# Minibinder variants against an Amycolatopsis MerR regulator

The target was a MerR family transcriptional regulator from Amycolatopsis.

Target sequence: MKSSTLSVGEVAERFGLATHVLRHWESVGLLKPARSGDRRRYDDADLYRVSVILRAKEAGLSLDGIREMFQKPEARDAVLRRHKEELTRRITAAQASLAIIDCALGCVHDDVTQCAHFRAAVARAG

Starting binder sequence: GELEEYIISILEDLRDGKLSKEEVLRIFREEFGENEDIDEVLNDVFQFFEYKHDDATPENIMQFIEYMAEELVSVIRNQ

Structure prediction before any mutation:
Amino acid sequence: MKSSTLSVGEVAERFGLATHVLRHWESVGLLKPARSGDRRRYDDADLYRVSVILRAKEAGLSLDGIREMFQKPEARDAVLRRHKEELTRRITAAQASLAIIDCALGCVHDDVTQCAHFRAAVARAG
Amino acid sequence: GELEEYIISILEDLRDGKLSKEEVLRIFREEFGENEDIDEVLNDVFQFFEYKHDDATPENIMQFIEYMAEELVSVIRNQ
């Protein structure tokens, strides 16, 4: 009796989600709330899983990646390392692009292509 | 079964733009009668397709269609 449960609508409202999002997560195997009759009943463990899914999505993990971690705990580190490498690659590319822009913005030459810093930045990006 | 397969085909036609949401609503109401629970499930289907899901693959979309078809079969058989 101490364990309270929520409907899909109550969970959606609590987390700022639409109900179709929660049903989608169920359909792909991320959530499996108990049923009371035909109604979904989300307990505290289910709410924790919703929170984990939301944080993982904020970190950029795909639903398939999140499901893999839930279904195969031994794969968790591999999934996270793969994602970390992808994020690192994106950060590195963005930093290279920013360096090119900074160099162009700081160039005192009429023709920025004659700037040694700009040429170096372009070579690192290429 | 046959009912689930029929409903899946309707939802696939909705995904593909071959049926509008109004046409889907009409089909269900004519085939299975007025039912607020059916309308509720269909509304979530409509919102899912209207909402852009950046992380939904074609496989995940098909999983959703199959899942919602099972929900609709359950509602239809319990009315």

Every structure and binding outcome described here was predicted by computation, and none was measured.

## The arginine cluster

Round 1 made the replacement E71M in helix 4 of the binder. Next to the starting design, the variant was predicted to bind the target worse. Glu71 had formed salt bridges with the target's Arg35 and Arg40, whereas the methionine variant could not be placed on the target reliably. An uncharged side chain probably left those arginines without a partner, and Glu71 was retained.

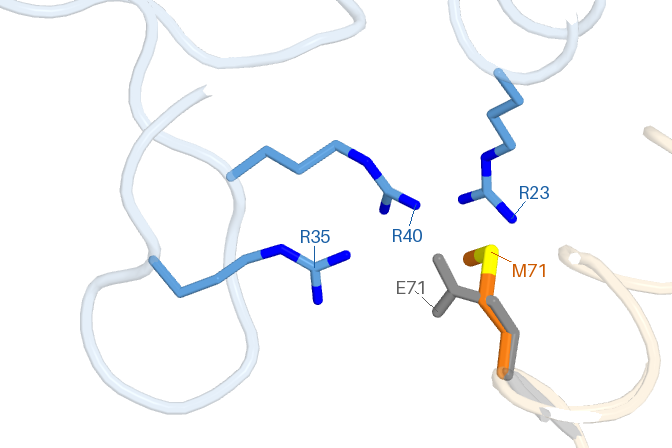
E71M laid onto the earlier design's pose, with the old side chain in gray, the new one in orange and target residues Arg23, Arg35 and Arg40 in blue. The close-ups each come from a single predicted structure, whose polar contacts are dashed; the text goes by what most predictions agree on, which may be fewer bonds.

Round 2 introduced V41D in helix 3, and predicted binding went up. Val41 had only grazed the target's Arg23, while the aspartate formed a salt bridge with it. In the binder, Tyr67 also came to rest against that arginine but lost its hydrogen bond to target Arg35, and Asp44 stopped packing against target Thr19. A small polar residue seemed to suit these charged surroundings better than valine did. V41D was carried forward.

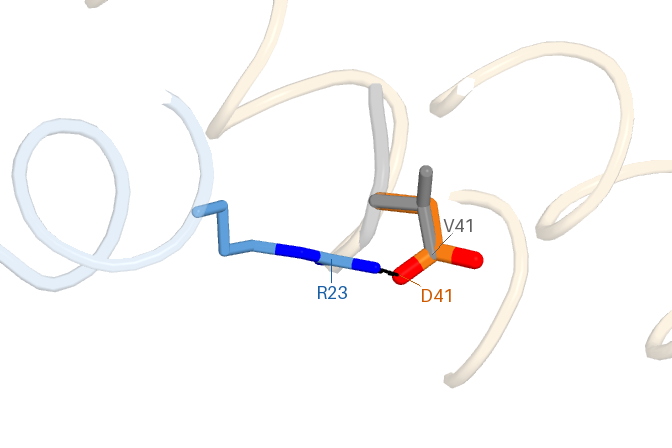
V41D beside target Arg23.

## Contacts along helix 4

Round 3 tested Q63L, and with it, modelled binding improved. The binder's Gln63 had made only glancing contact with target Ser27 and Val28. Leucine settled against Val28, plausibly offering it a nonpolar neighbor while sitting comfortably in the helix. This variant became the best design so far.

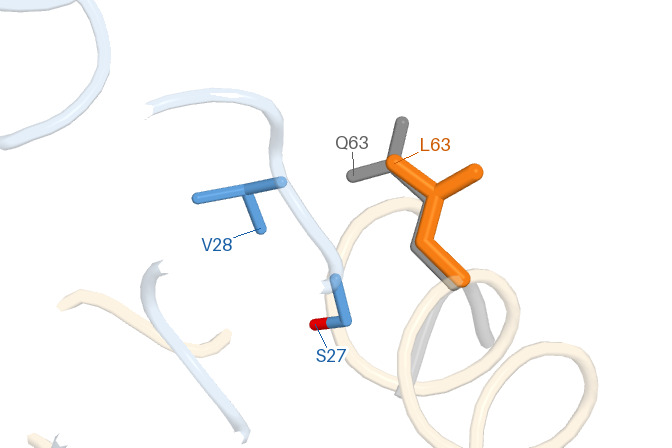
Q63L with target Ser27 and Val28.

Round 4 brought in S74I. Compared with the best design so far, the variant was expected to bind better. Ser74 had hydrogen-bonded to target Asp38, and isoleucine instead lay against both Asp38 and Arg35. Covering more of this target loop may have outweighed the loss of that bond and of the one between binder Tyr67 and target Arg40. The replacement was kept.

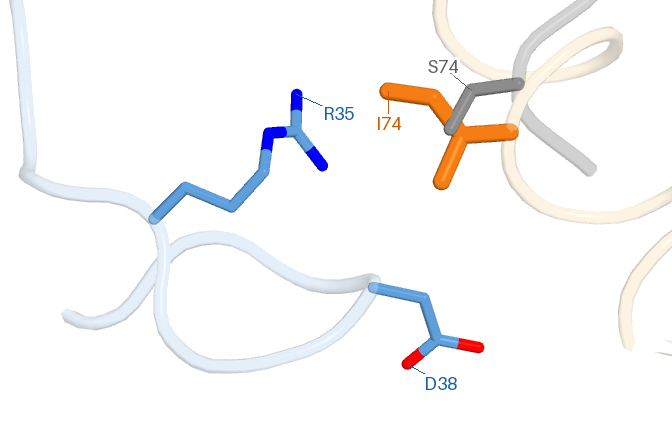
S74I with target Arg35 and Asp38.

## Around target Arg23 and its helix

Round 5 tried D41S, and computed binding stayed put. Asp41 by then formed salt bridges with target Arg23 and Arg39, whereas serine scarcely reached Arg23. Meanwhile, binder Tyr67 regained its hydrogen bond to target Arg40. The salt bridges thus appeared dispensable, and the gain in round 2 may have come largely from exchanging valine for something polar. Asp41 stayed in the design.

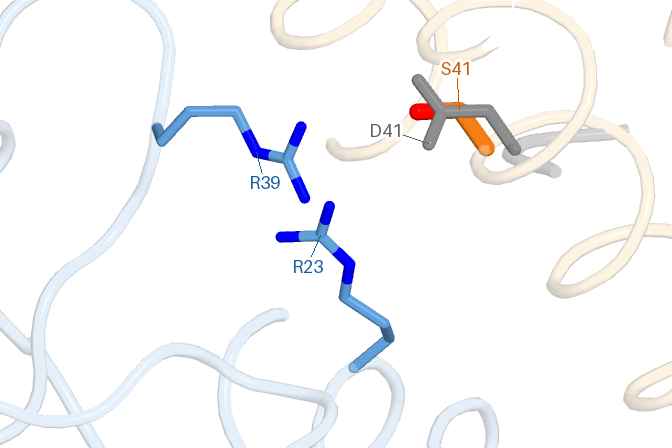
D41S with target Arg23 and Arg39.

With Y67E, in round 6, predicted binding weakened sharply. Tyr67 had rested on target Arg23, Glu26 and Ser27 and hydrogen-bonded to Glu26. The variant gave no dependable structure of the complex, but likely causes were the loss of the broad ring and the arrival of a negative charge near Glu26. The tyrosine was retained.

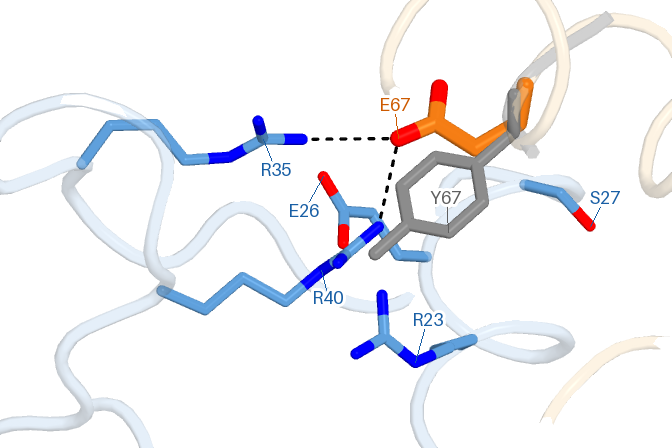
Y67E with target Arg23, Glu26, Ser27, Arg35 and Arg40.

Round 7 made the binder replacement L63V. Next to the best design so far, this variant bound far worse in the prediction. Leucine had lain against target Val28, but valine met Ser27 instead, and binder Ile74 lost its contact with target Asp38. Valine is shorter and branches close to the backbone, which helices tolerate poorly, so it may have disturbed the seating of helix 4. Leucine was kept.

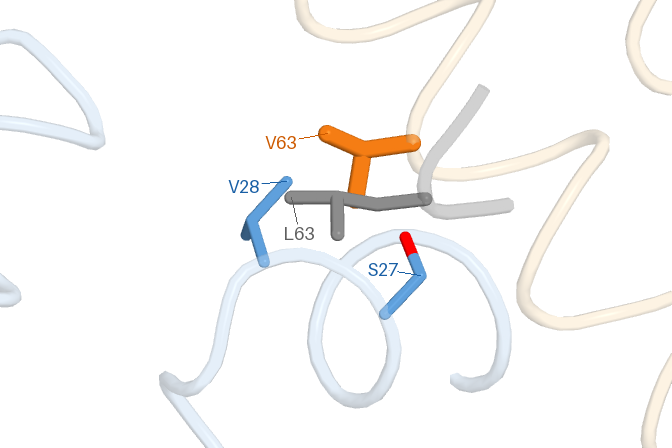
L63V with target Ser27 and Val28.

Round 8 tested E71S, and expected binding went down. Glu71 had been paired with target Arg23, Arg35 and Arg40, while serine managed only a hydrogen bond to Arg23. Together with the methionine result, this suggested that the position needed a negative charge reaching into the arginine cluster. Glu71 stayed.

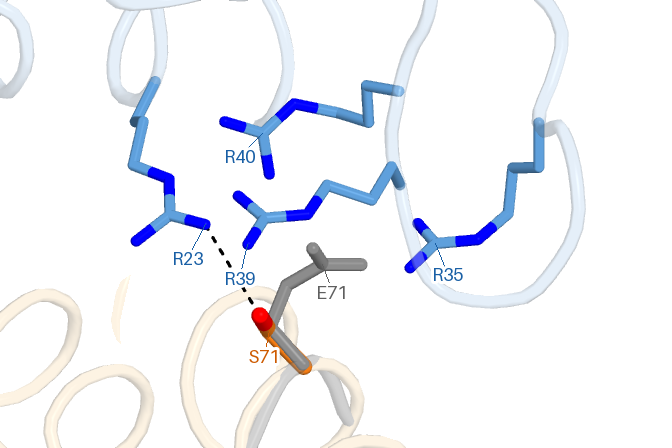
E71S with target Arg23, Arg35, Arg39 and Arg40.

Round 9 introduced M68E, with which modelled binding weakened greatly. Met68 had packed against target Arg23, and the variant had no trustworthy placement from which to read new contacts. Although glutamate can pair with arginine, this spot probably called for nonpolar packing, and another acid may have been unwelcome beside the binder's own Glu71. The replacement was dropped.

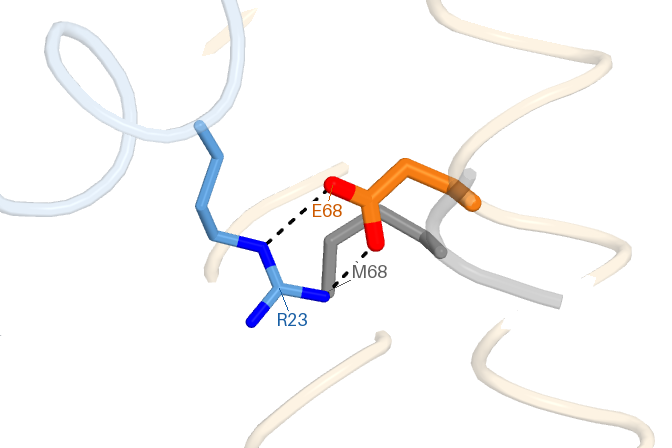
M68E beside target Arg23.

## The histidine patch and Val28

Round 10 tried F48V in helix 3, and predicted binding fell steeply. Phe48 had rested against target His24, whereas valine touched His20 instead. The binder's His53 also lost its hydrogen bond to target His20 and its contact with Val21. The small side chain apparently could not fill the space left by the ring, so Phe48 was retained.

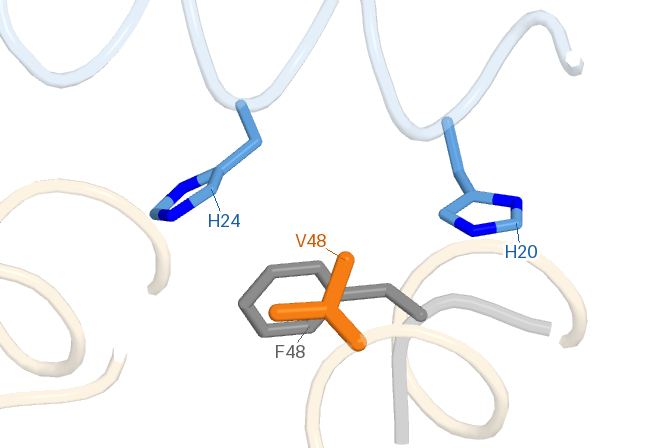
F48V with target His20 and His24.

Round 11 made the replacement Y51E in the loop after helix 3, and computed binding weakened. Tyr51 had packed against target His20. Glutamate kept that contact and added a hydrogen bond, and binder Phe48 also reached His20. However, binder His53 lost its hydrogen bond to His20 and its packing with target Val21 and His24. The tyrosine ring may have covered this patch in a way that a flexible polar chain could not, and it was kept.

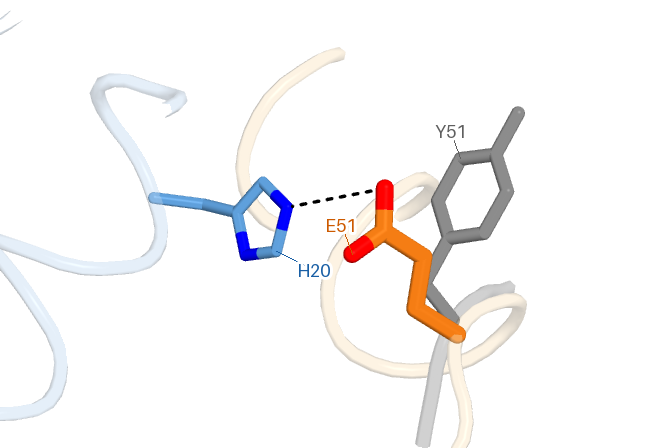
Y51E beside target His20.

With L63R in the binder, in round 12, predicted binding held steady. Leucine's contact with target Val28 disappeared, and the new arginine lay near the like-charged target Arg67. These contacts did not explain the tie. Arginine and leucine both favor helices, which may have set them apart from valine, but the Val28 contact was evidently not essential. The design kept leucine.

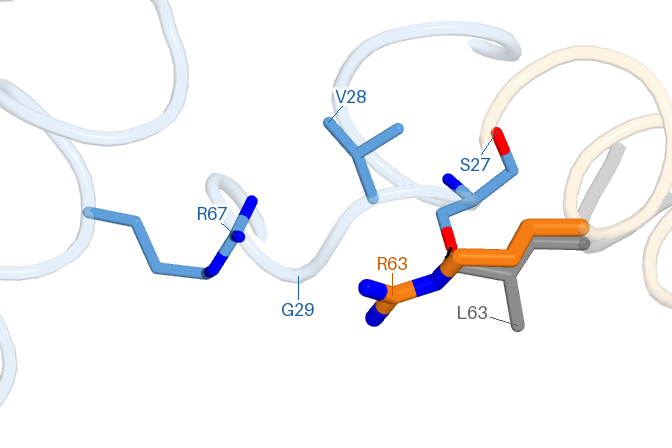
L63R with target Ser27, Val28, Gly29 and Arg67.

Round 13 tested F48L. Against the best design so far, the variant was predicted to bind far worse. Leucine packed against target His24 as phenylalanine had, and binder Tyr67 gained a hydrogen bond to target Arg40, so the contacts alone did not account for the drop. A flat aromatic face may have fitted the histidine better than an aliphatic group could. Phe48 remained.

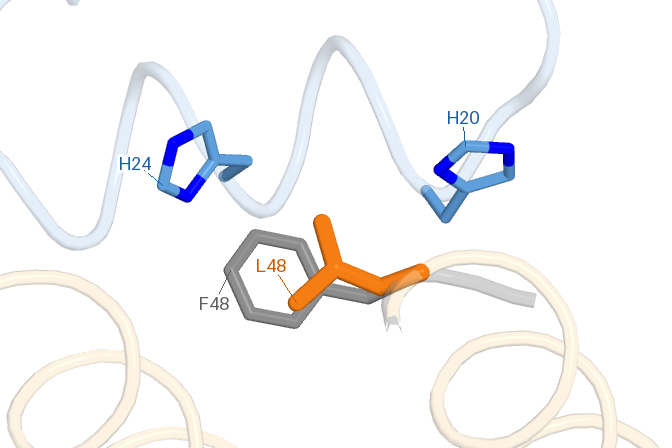
F48L with target His20 and His24.

Round 14 tried F48Q, and modelled binding went down by a large margin. Where phenylalanine had leaned on target His24, glutamine packed against and hydrogen-bonded to both His20 and His24. Binder Glu71, though, lost its salt bridge to target Arg23. Since valine, leucine and glutamine all fared much worse, the ring itself was the likeliest requirement, and it was retained.

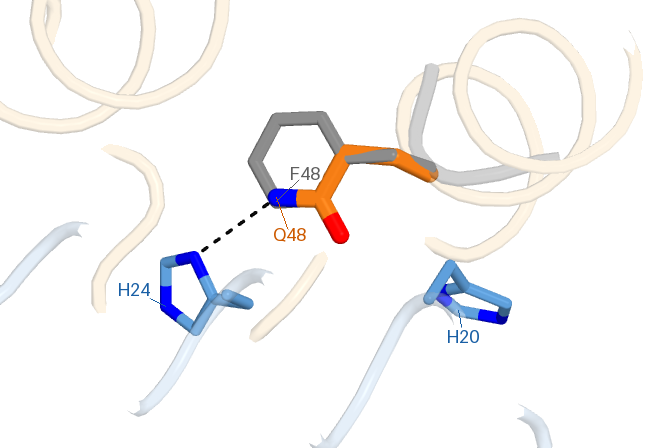
F48Q with target His20 and His24.

## The edges of the interface

Round 15 introduced D37Y in helix 3, and with it, expected binding improved. Asp37 had made a salt bridge and a backbone hydrogen bond to target Arg39, but it had also sat close to the negatively charged target Asp38. Tyrosine lay against both residues. In addition, binder Asp44 gained a hydrogen bond to the backbone of target His20, and binder Tyr67 gained one to target Arg40. Relief of charge repulsion and broader packing may both have contributed. D37Y was carried forward.

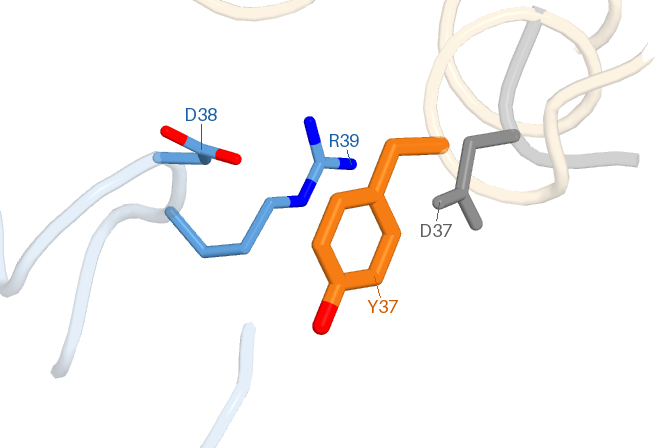
D37Y with target Asp38 and Arg39.

Round 16 made the loop replacement D55L. Next to the best design so far, the variant was computed to bind worse. Asp55 had hydrogen-bonded to target His24 and touched the target's Leu63. Leucine kept the latter contact and reached target Asp64, but could not form the hydrogen bond. Binder Asp54 gained a salt bridge to target Lys57, while binder His53 lost contact with target Val21. The bond to His24 was probably worth more than the new contacts, and Asp55 stayed.

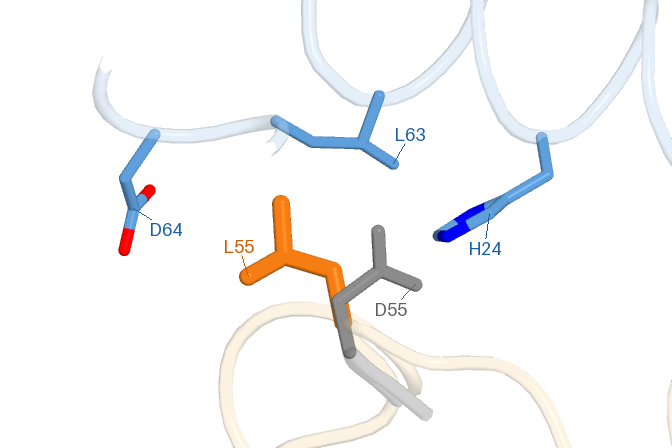
D55L with target His24, Leu63 and Asp64.

Round 17 tested Y51Q, and predicted binding went down. Both side chains packed against target His20, so the contacts offered no clear cause. Because neutral glutamine had fallen short just as glutamate had, loss of the ring was a likelier explanation than charge. Tyr51 was retained.

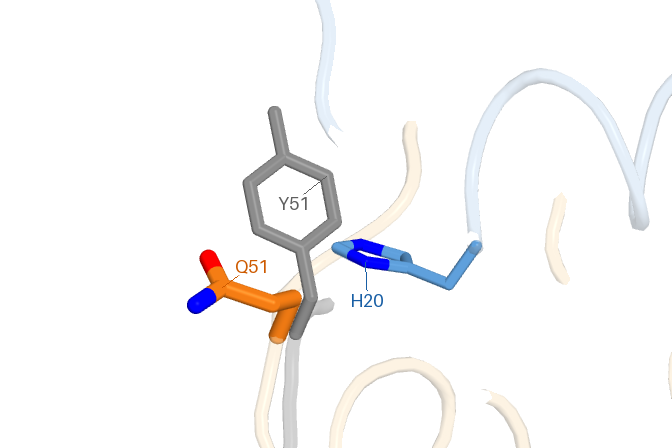
Y51Q beside target His20.

## The whole interface

The best design overall came from round 15 and carried D37Y, V41D, Q63L and S74I. It was predicted to bind far better than the starting design, and its interface was modelled with confidence.

Final binder sequence: GELEEYIISILEDLRDGKLSKEEVLRIFREEFGENEYIDEDLNDVFQFFEYKHDDATPENIMLFIEYMAEELVIVIRNQ

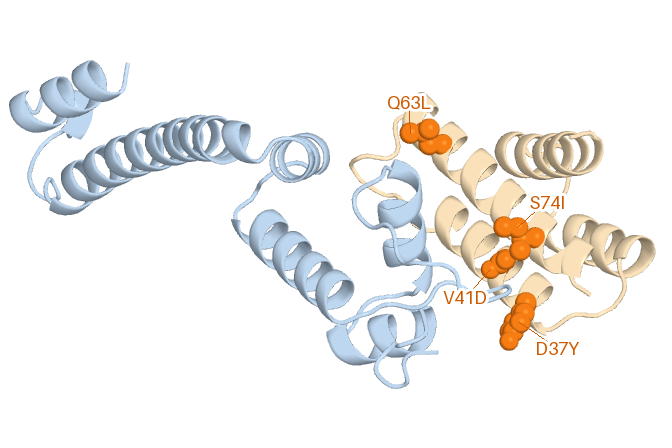
The final complex, with the target in pale blue, the binder in pale orange and the side chains that differ from the start as orange spheres.

The predictions favored a binder with an aromatic and nonpolar center: Phe48 against target His24, Tyr67 across Glu26 and Ser27, and Met68 on Arg23. Around it they preferred a ring at binder position 51 for target His20, an acid at 71 for the arginine cluster, and a hydrogen-bonding aspartate at 55 for His24. Binder Asp44, His53 and Phe64 also lay in the interface, but were never replaced.

Toward the edges, the predictions favored bulky, uncharged side chains at binder positions 37 and 74, against the target loop around Asp38, and a small polar residue at 41. Position 63 accepted leucine or arginine, although leucine's contact with target Val28 was no longer evident in the final model. The changes to avoid, by these predictions, were removing the rings at 48, 51 or 67, placing glutamate at 67 or 68, neutralizing Glu71, and using leucine at 55 or valine at 63.